A minibinder for an autoinducer binding domain-containing protein

The target is an autoinducer binding domain-containing protein from Burkholderiales. Its binding site combines a beta strand, the loop leading into it, and a neighbouring helical surface where nonpolar and basic side chains lie close together.

The target sequence is: MQRWAHDLSTALGCSMDADAVFGVVEAAAKDLGFEWCAFGLRSPSSLTRPDFQLLNNYPVQWRMRYQEAGYLACDPTIKRGIRSQLPMLWDNELFADVPCLWDEAQAMGLRVGWAQSRFDGTGAGSLLTLARSGEVLGRKGLESKALQLNWLVSATHEAFTRVLNVANTERAKVPLTRREIEVLKWAAEGKTTEDIASILAISEDTVKFHTRNAVLKLGCSNRISAVVRALSAGLLS

The starting design is a minibinder of 81 residues: SYSTVDLSELSDREFIEALEAAVDALERHGDADLREGARAIRRVIEEGGEDLTADEALEAIRELPPDIQDMIFLLMAQQAQ

Predicted structure:
């Protein structure tokens, strides 16, 4: 376990883009006995329209059928995975309300699956799905892999957020509004929320609203960090 | 291979079109709570008419339970590919 987790983390740390990370994840999944994997990552949804990163190595025929049938709208692993980080083993109970999806997946060779989400403090969320055509894993077989699977899920989330955050930083430069810039300029001068409200002739709640939005748009956790990032990026000229 | 979908780059028309497709998919294939959320958004689309902006539609989506919001956005991303 410790050596395996270290080797995985090292390989992921050396991976410089999404394709390289996915290659490491594929290899790790195969070492655990899974032929197929899929990964979805959404950006934090609380600030802006969300971004999605979607990767998989499923058979092309299954990818096409899944889309044509509209299965994304009813897939229980997606719906439950959005709300919970508990692992989901694929079985008749999980897919009870969508027997066509389940039957077709099994016919394509996706007979045993594990799906598990990871949420982080930025509000980003991901779902890793592993599938295989071989024998159904019993509970004891699953328990022997559960720690490795949980580690893989977490390490995959961290690696993808690292490589995609660099790209998203370049793409996600959402323009600050005039009011957001004004608020940050006065905050950079050391003014309090009350002072800024007085200077701009708006309420303190309105100052807090603009501050919160600016913090989120800049990908920061607090006002001070947002001021520093905005100054460094030349946004407050 | 992978794909990146940034809904913020859609025009108002493109956003509403993707939203209509997502609502159609949820009404056709979603469970009861997904269908109820989809109907609520369809009413907003119908009431807003040709003047509905992406920001107004987004405000309506944000009134729904968070898991319903995520499903709508995910389906919009699928349609926008």
């Amino acid at each position: 376990m410790q050596r395996w987790a270290h080797d995985l983390s090292t390989a992921l740390g050396c991976s410089m883009d999404a394709d390289a990370v996915f290659g490491v994840v594929e290899a790790a999944a195969k070492d655990l006995g899974f032929e197929w994997c899929a990964f979805g990552l959404r950006s934090p949804s609380s600030l802006t329209r969300p971004d999605f990163q979607l990767l998989n190595n499923y058979p092309v025929q299954w990818r096409m059928r899944y889309q044509e049938a509209g299965y994304l709208a009813c897939d229980p692993t997606i719906k439950r995975g959005i709300r919970s980080q508990l692992p989901m083993l694929w079985d008749n109970e999980l897919f009870a309300d969508v027997p066509c999806l389940w039957d077709e997946a099994q016919a394509m060779g996706l007979r045993v699956g594990w799906a598990q989400s990871r949420f982080d403090g930025t509000g980003a969320g991901s779902l890793l799905t592993l599938a295989r055509s071989g024998e159904v894993l019993g509970r004891k077989g699953l328990e022997s892999k559960a720690l490795q699977l949980n580690w893989l899920v977490s390490a995959t989330h961290e690696a993808f957020t690292r490589v995609l955050n660099v790209a998203n930083t370049e793409r996600a430069k959402v323009p600050l509004t005039r009011r957001e810039i004004e608020v940050l300029k006065w905050a950079a001068e050391g003014k309090t929320t009350e002072d800024i409200a007085s200077i701009l002739a708006i309420s303190e709640d309105t100052v807090k609203f603009h501050t919160r939005n600016a913090v989120l748009k800049l990908g920061c956790s607090n006002r001070i960090s947002a001021v520093v990032r905005a100054l460094s990026a030349g946004l407050l000229s | 291979s992978y794909s990146t979908v940034d809904l913020s780059e859609l025009s108002d028309r493109e956003f509403i079109e993707a939203l209509e497709a997502a609502v159609d998919a949820l009404e056709r294939h979603g469970d009861a709570d997904l269908r109820e959320g989809a109907r609520a958004i369809r009413r907003v689309i119908e009431e807003g008419g040709e003047d509905l902006t992406a920001d107004e539609a987004l405000e309506a989506i944000r009134e729904l339970p968070p898991d319903i919001q995520d499903m709508i956005f995910l389906l919009m991303a699928q349609q926008a590919q």

All structures and outcomes described here are computed predictions, and none has been tested by experiment.

At the outset, the binder's N-terminal strand pairs with the backbone of target F52 and L54. Its fourth helix lays M71, F73, L74, L75 and A77 across target P50, F52, L72, A73, I78 and I82. Around this nonpolar patch, binder D31, D55, D67 and D70 form salt bridges with target K79, R49, R83 and R42, respectively. Each round alters the current lead, which is initially the starting design.

Round 1 makes the swap L34H in the binder's second helix, and it is predicted to be neutral. The leucine only grazes target A73 and K79, and the histidine makes no lasting contact. Binder M71 also loses touch with target A73, apparently at little cost. The starting design remains the current lead.

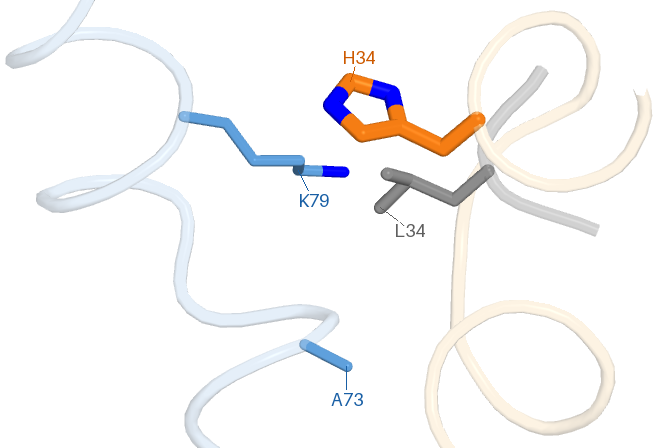
L34H beside target A73 and K79, with the old side chain in gray, the new one in orange and target residues in blue. Throughout, dashed lines are the polar contacts of just the one model drawn; only those that persist from model to model count as bonds in the text.

In round 2, L75R in the fourth helix is predicted to impair binding severely. The leucine rests against target L72 and A73, whereas the arginine variant cannot be placed on the target with confidence. A likely reason is that this nonpolar surface offers nothing to compensate for stripping water from a charged group. The leucine stays.

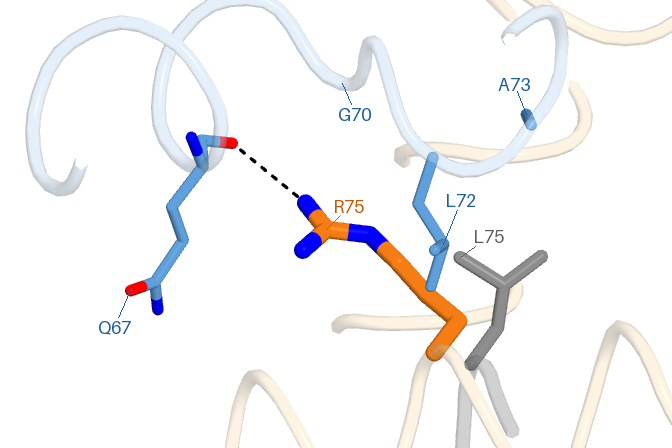
L75R with target Q67, G70, L72 and A73.

Round 3 tries L58F in the third helix and yields a better predicted binder. Where the leucine scarcely reaches target R49, the phenylalanine lies against L47, T48 and R49, suggesting that the larger ring fills space beside the target loop. Elsewhere, binder L7 gains a backbone hydrogen bond with target P50, binder R62 bonds to the backbone of target S46, and binder E9 forms a salt bridge with target R171. Binder D70 loses its packing against target R42. This variant becomes the current lead.

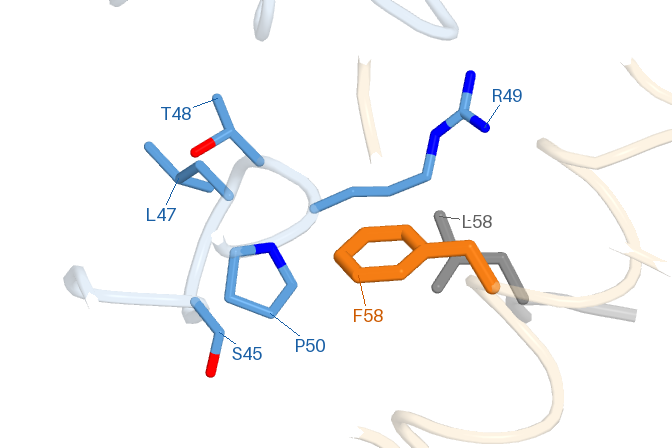
L58F with target S45, L47, T48, R49 and P50.

H29R, in the first helix, comes out level with the current lead in round 4. Both side chains hydrogen-bond to the backbone of target A69 and touch G70, but the arginine also spreads over target A69, Y71 and C74. However, it approaches the like charge of target R65, and binder L34 and M71 lose packing against target K79 and I82, respectively. Gains and losses may cancel, and the swap is not adopted.

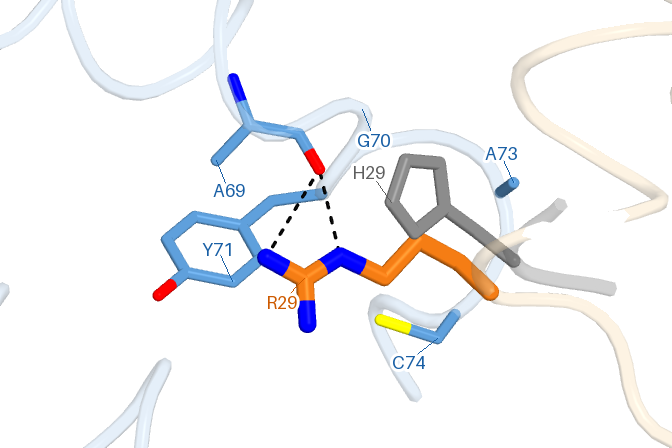
H29R with target A69, G70, Y71, A73 and C74.

The swap in round 5, R62F in the third helix, is far inferior by the score. The arginine sits against target S46 and hydrogen-bonds to its backbone, while the phenylalanine finds no stable partner. The binder shifts, and its L7 loses both packing and backbone pairing with target P50. A long hydrogen-bond donor at position 62 seems to help fix the binder against the loop, so the arginine is retained.

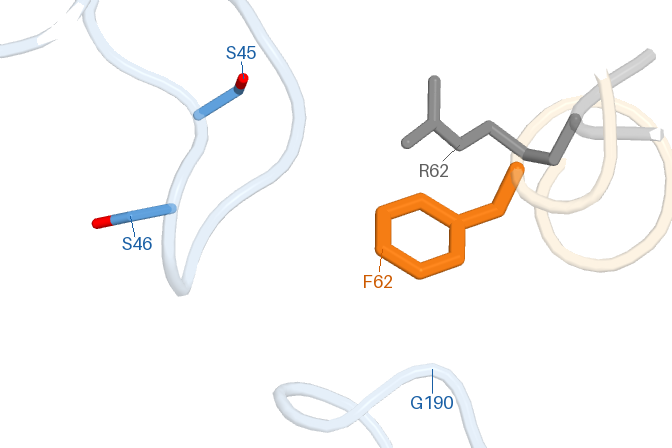
R62F with target S45, S46 and G190.

Round 6 combines S8T, in the loop after the binder's strand, with D55S and R62E in the third helix, giving a much poorer predicted binder. The threonine settles against target R49 and the serine brushes target R212, but the glutamate fails to maintain the bond to target S46. Backbone pairing with target N56 and P50 is also lost. Removal of R62 is a plausible cause, given the preceding round, although the three effects cannot be separated here. None of the swaps is kept.

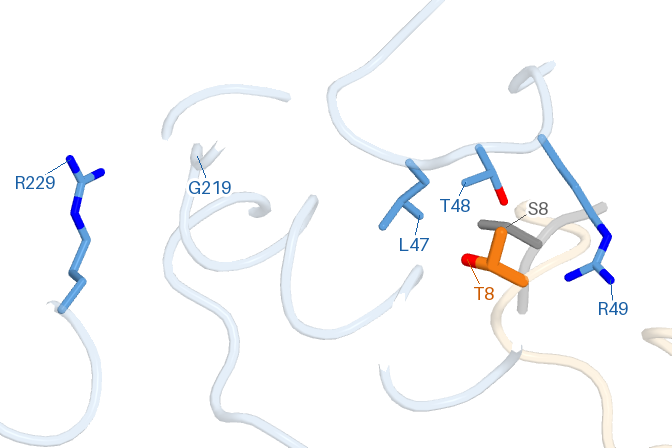
S8T with target L47, T48, R49, G219 and R229.

In round 7, Y2R on the binder's strand is predicted to improve binding. Like the tyrosine, the arginine lies on target L55 and hydrogen-bonds to Q53, but it exchanges contact with target A18 for a salt bridge with D19. Its long stem probably does much of the ring's packing while its tip adds a complementary charge. A salt bridge between binder D6 and target R171 is lost. The current lead now carries Y2R and L58F.

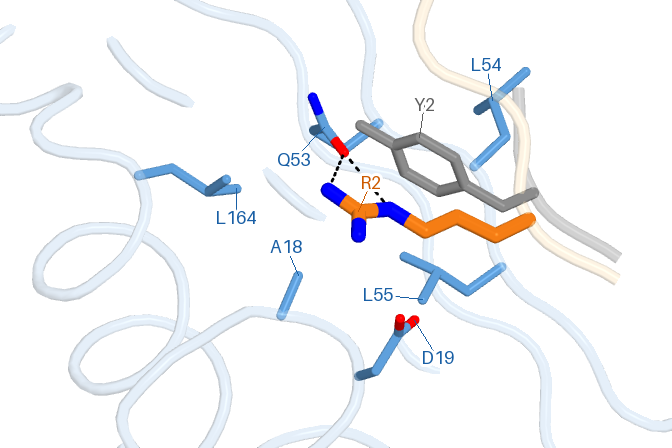
Y2R among target A18, D19, Q53 and L55.

Round 8 tests D55S alone, and the variant is about equal by the score. In the current lead the aspartate forms a salt bridge with target R49, whereas the serine has no persistent contact. The bridge appears dispensable, as ion pairs often are when water competes for them. This also makes D55S an unlikely sole cause of the result in round 6. The aspartate stays.

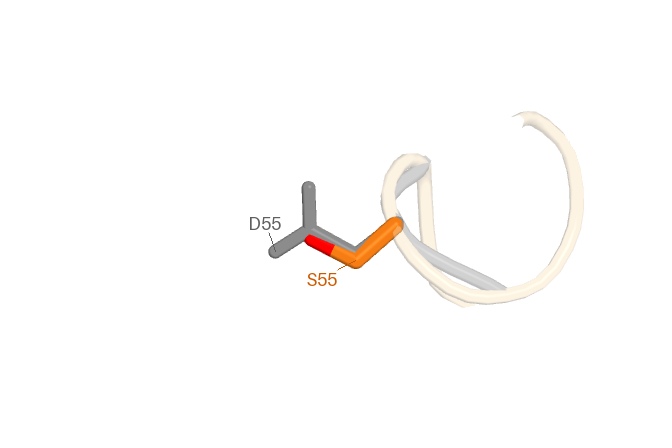
D55S, with the old binder laid onto the new pose and no target residue near enough to draw.

E56M, the next position along the third helix, is predicted to be neutral in round 9. Neither glutamate nor methionine engages the target consistently, which presumably explains why removing the charge matters so little. The current lead is unchanged.

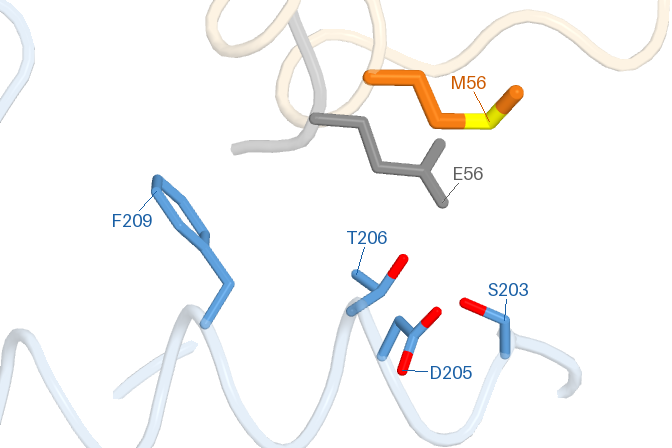
E56M with target S203, D205, T206 and F209.

Round 10 brings A25N, L26M and H29R together in the first helix, and the combination comes out ahead in the prediction. Position 25 trades a glancing contact with target A73 for packing against G70, while the methionine touches target A73 more lightly than the leucine did. The arginine keeps the bond to the backbone of target A69 and extends from G70 over Y71 and C74, this time without a close approach to target R65. Binder Q78 also gains contact with target Q67. Since H29R alone was neutral on an earlier lead, the gain may depend on its companions, but no single swap can be credited. All three enter the current lead.

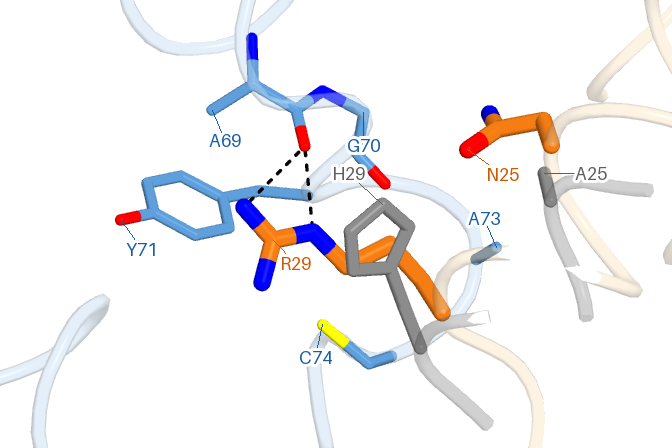
H29R and A25N with target A69, G70, Y71, A73 and C74.

Round 11 introduces L7R just after the strand, M26G in the first helix and F58I in the third, a set predicted to be strongly deleterious. No reliable pose emerges. In the current lead, L7 covers target P50 and F52, F58 lies on target T48 and R49, and M26 skims target A73. A charge on a nonpolar patch, a helix-weakening glycine and the loss of the aromatic ring could each contribute. The set is discarded.

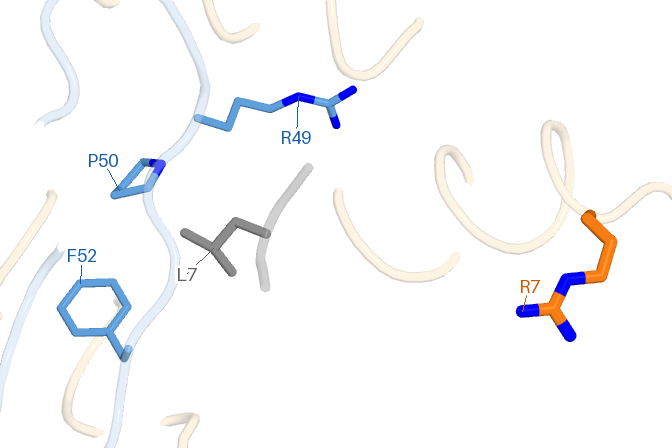
L7R, with the variant laid onto the earlier design's pose beside target R49, P50 and F52.

In round 12, D6F on the strand, R29V in the first helix and M71L in the fourth together leave predicted binding about the same. The phenylalanine removes a like-charge pairing with target D51 and rests on D51 and R171. The valine still touches target G70 and C74 but gives up Y71 and the bond to A69, and the leucine meets target I78 and I82 more loosely than the methionine. Hydrogen bonds appear at target D51 and R49 and disappear at Q53. Opposing effects may be hidden in the tie, and the current lead stands.

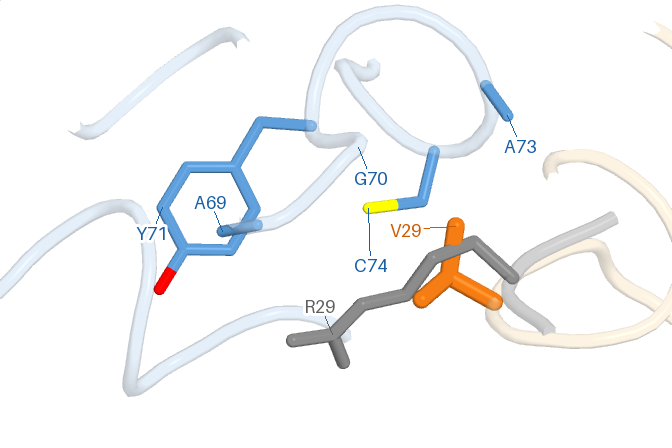
R29V with target A69, G70, Y71, A73 and C74.

Round 13 makes S1A at the binder's N terminus and gives an equally good predicted binder. Alanine, like serine, pairs with the backbone of target N56 and touches R63, so the hydroxyl seems unnecessary. A new contact between binder M71 and target K79 brings no evident advantage, and the serine is kept.

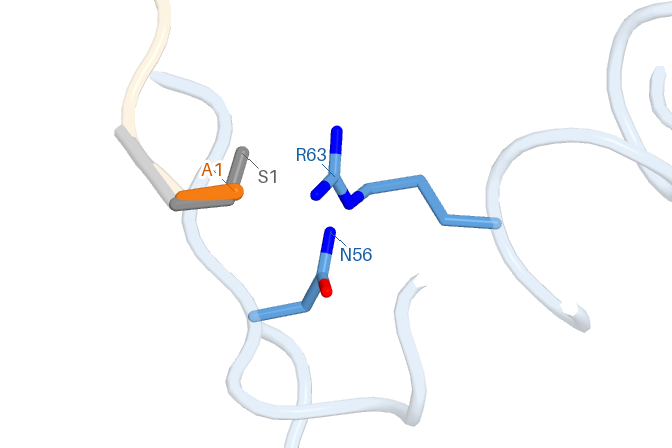
S1A with target N56 and R63.

With M26R in the first helix, round 14 comes out far behind in the prediction. The methionine has only a faint contact with target A73, and the arginine holds none. The pose moves, binder N25 and R29 leave target G70, and R29 loses its bond to target A69. The direct contact seems too slight to explain so large an effect; a nonpolar residue here may instead help seat the first helix within the binder. The methionine remains.

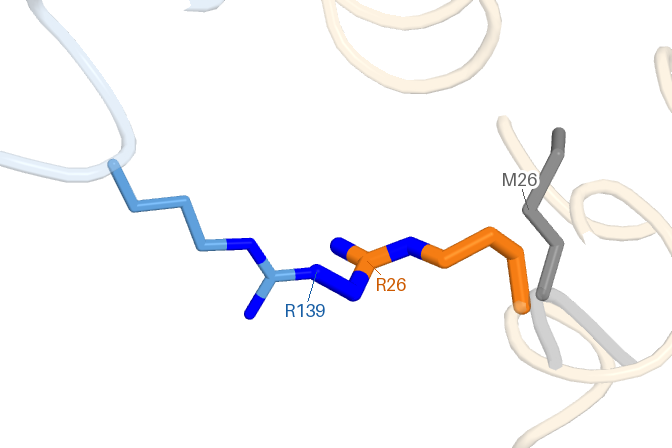
M26R with target R139, the old binder laid onto the new pose.

Round 15 joins L7F after the strand, F15M in the first helix and E59Q in the third, and the variant is inferior by the score. The new phenylalanine lies against target R49, P50 and F52 but lacks the leucine's backbone hydrogen bonds to R49 and P50, perhaps because its bulk displaces the main chain. Position 15 loosens its hold on target R49, and position 59 loses a marginal contact with target F209. Binder R62 also switches its bond from target S46 to L47. The cost cannot be assigned to one swap, and all three are dropped.

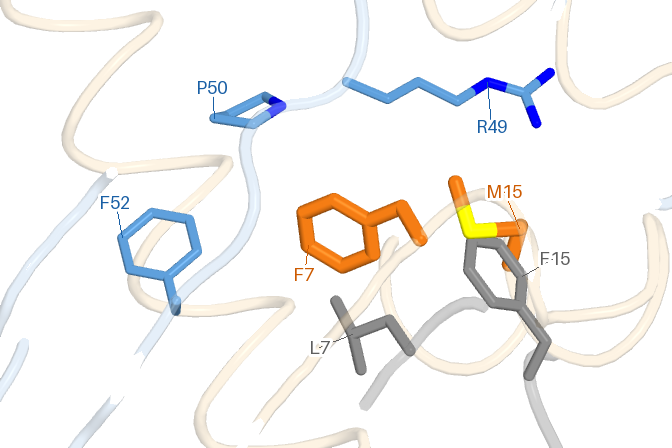
L7F and F15M with target R49, P50 and F52.

In round 16, R28F in the first helix is predicted to be neutral. The arginine hydrogen-bonds to the backbone of target E68 and leans on A69, whereas the phenylalanine merely brushes A69. Those contacts appear to contribute little, and the swap is not carried forward.

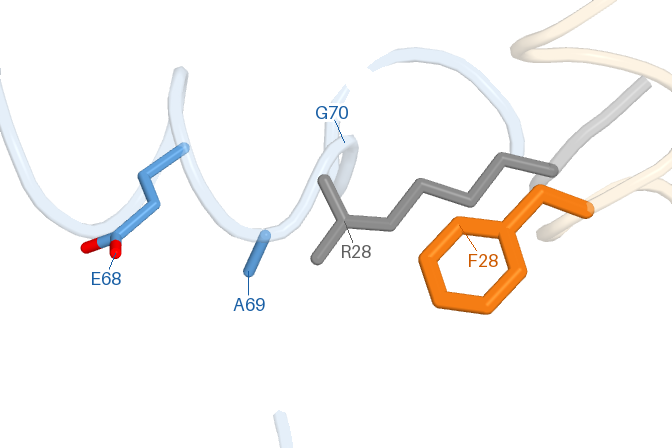
R28F with target E68, A69 and G70.

The best design overall is the lead from round 10, which carries Y2R, A25N, L26M, H29R and L58F and is a far better predicted binder than the starting design. Its sequence is: SRSTVDLSELSDREFIEALEAAVDNMERRGDADLREGARAIRRVIEEGGEDLTADEAFEAIRELPPDIQDMIFLLMAQQAQ

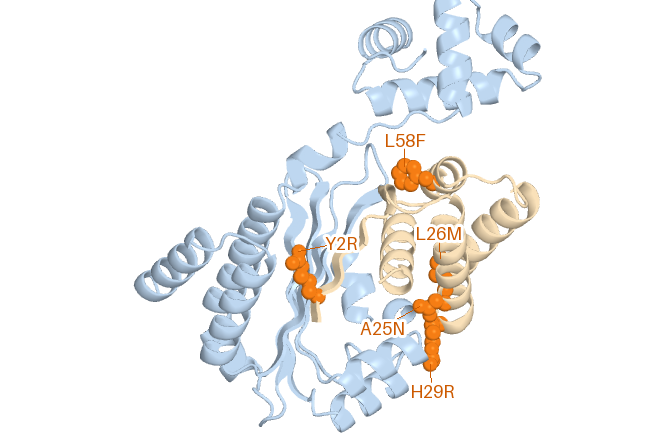
The whole final complex, with the target in pale blue, the binder in pale orange and the side chains that differ from the start as orange spheres.

For this target, the predictions favor a binder that pairs a strand with the backbone of target P50, F52, L54 and N56 and covers the patch around target F52, L72, A73, I78 and I82 with a nonpolar helix face, including leucine at binder position 75. They favor arginine at position 2, within reach of target D19, and, along the target segment from S46 to R49, an aromatic ring at position 58 and a hydrogen-bonding arginine at 62. Leucine at 7 and the trio N25, M26 and R29 are also favored, although the evidence for these comes largely from combined swaps. Acidic binder residues complement target R42, K79 and R83, but their importance is untested.

The predictions argue against arginine at binder positions 26 and 75, against replacing R62, and against changes that disturb the backbone bonds of L7. Positions 1, 28, 34, 55 and 56 accept the swaps tried with little predicted effect. A contact alone is therefore an incomplete guide to what this target needs: the salt bridge from binder D55 can go at little predicted cost, while position 26, which hardly meets the target, appears to need a nonpolar side chain.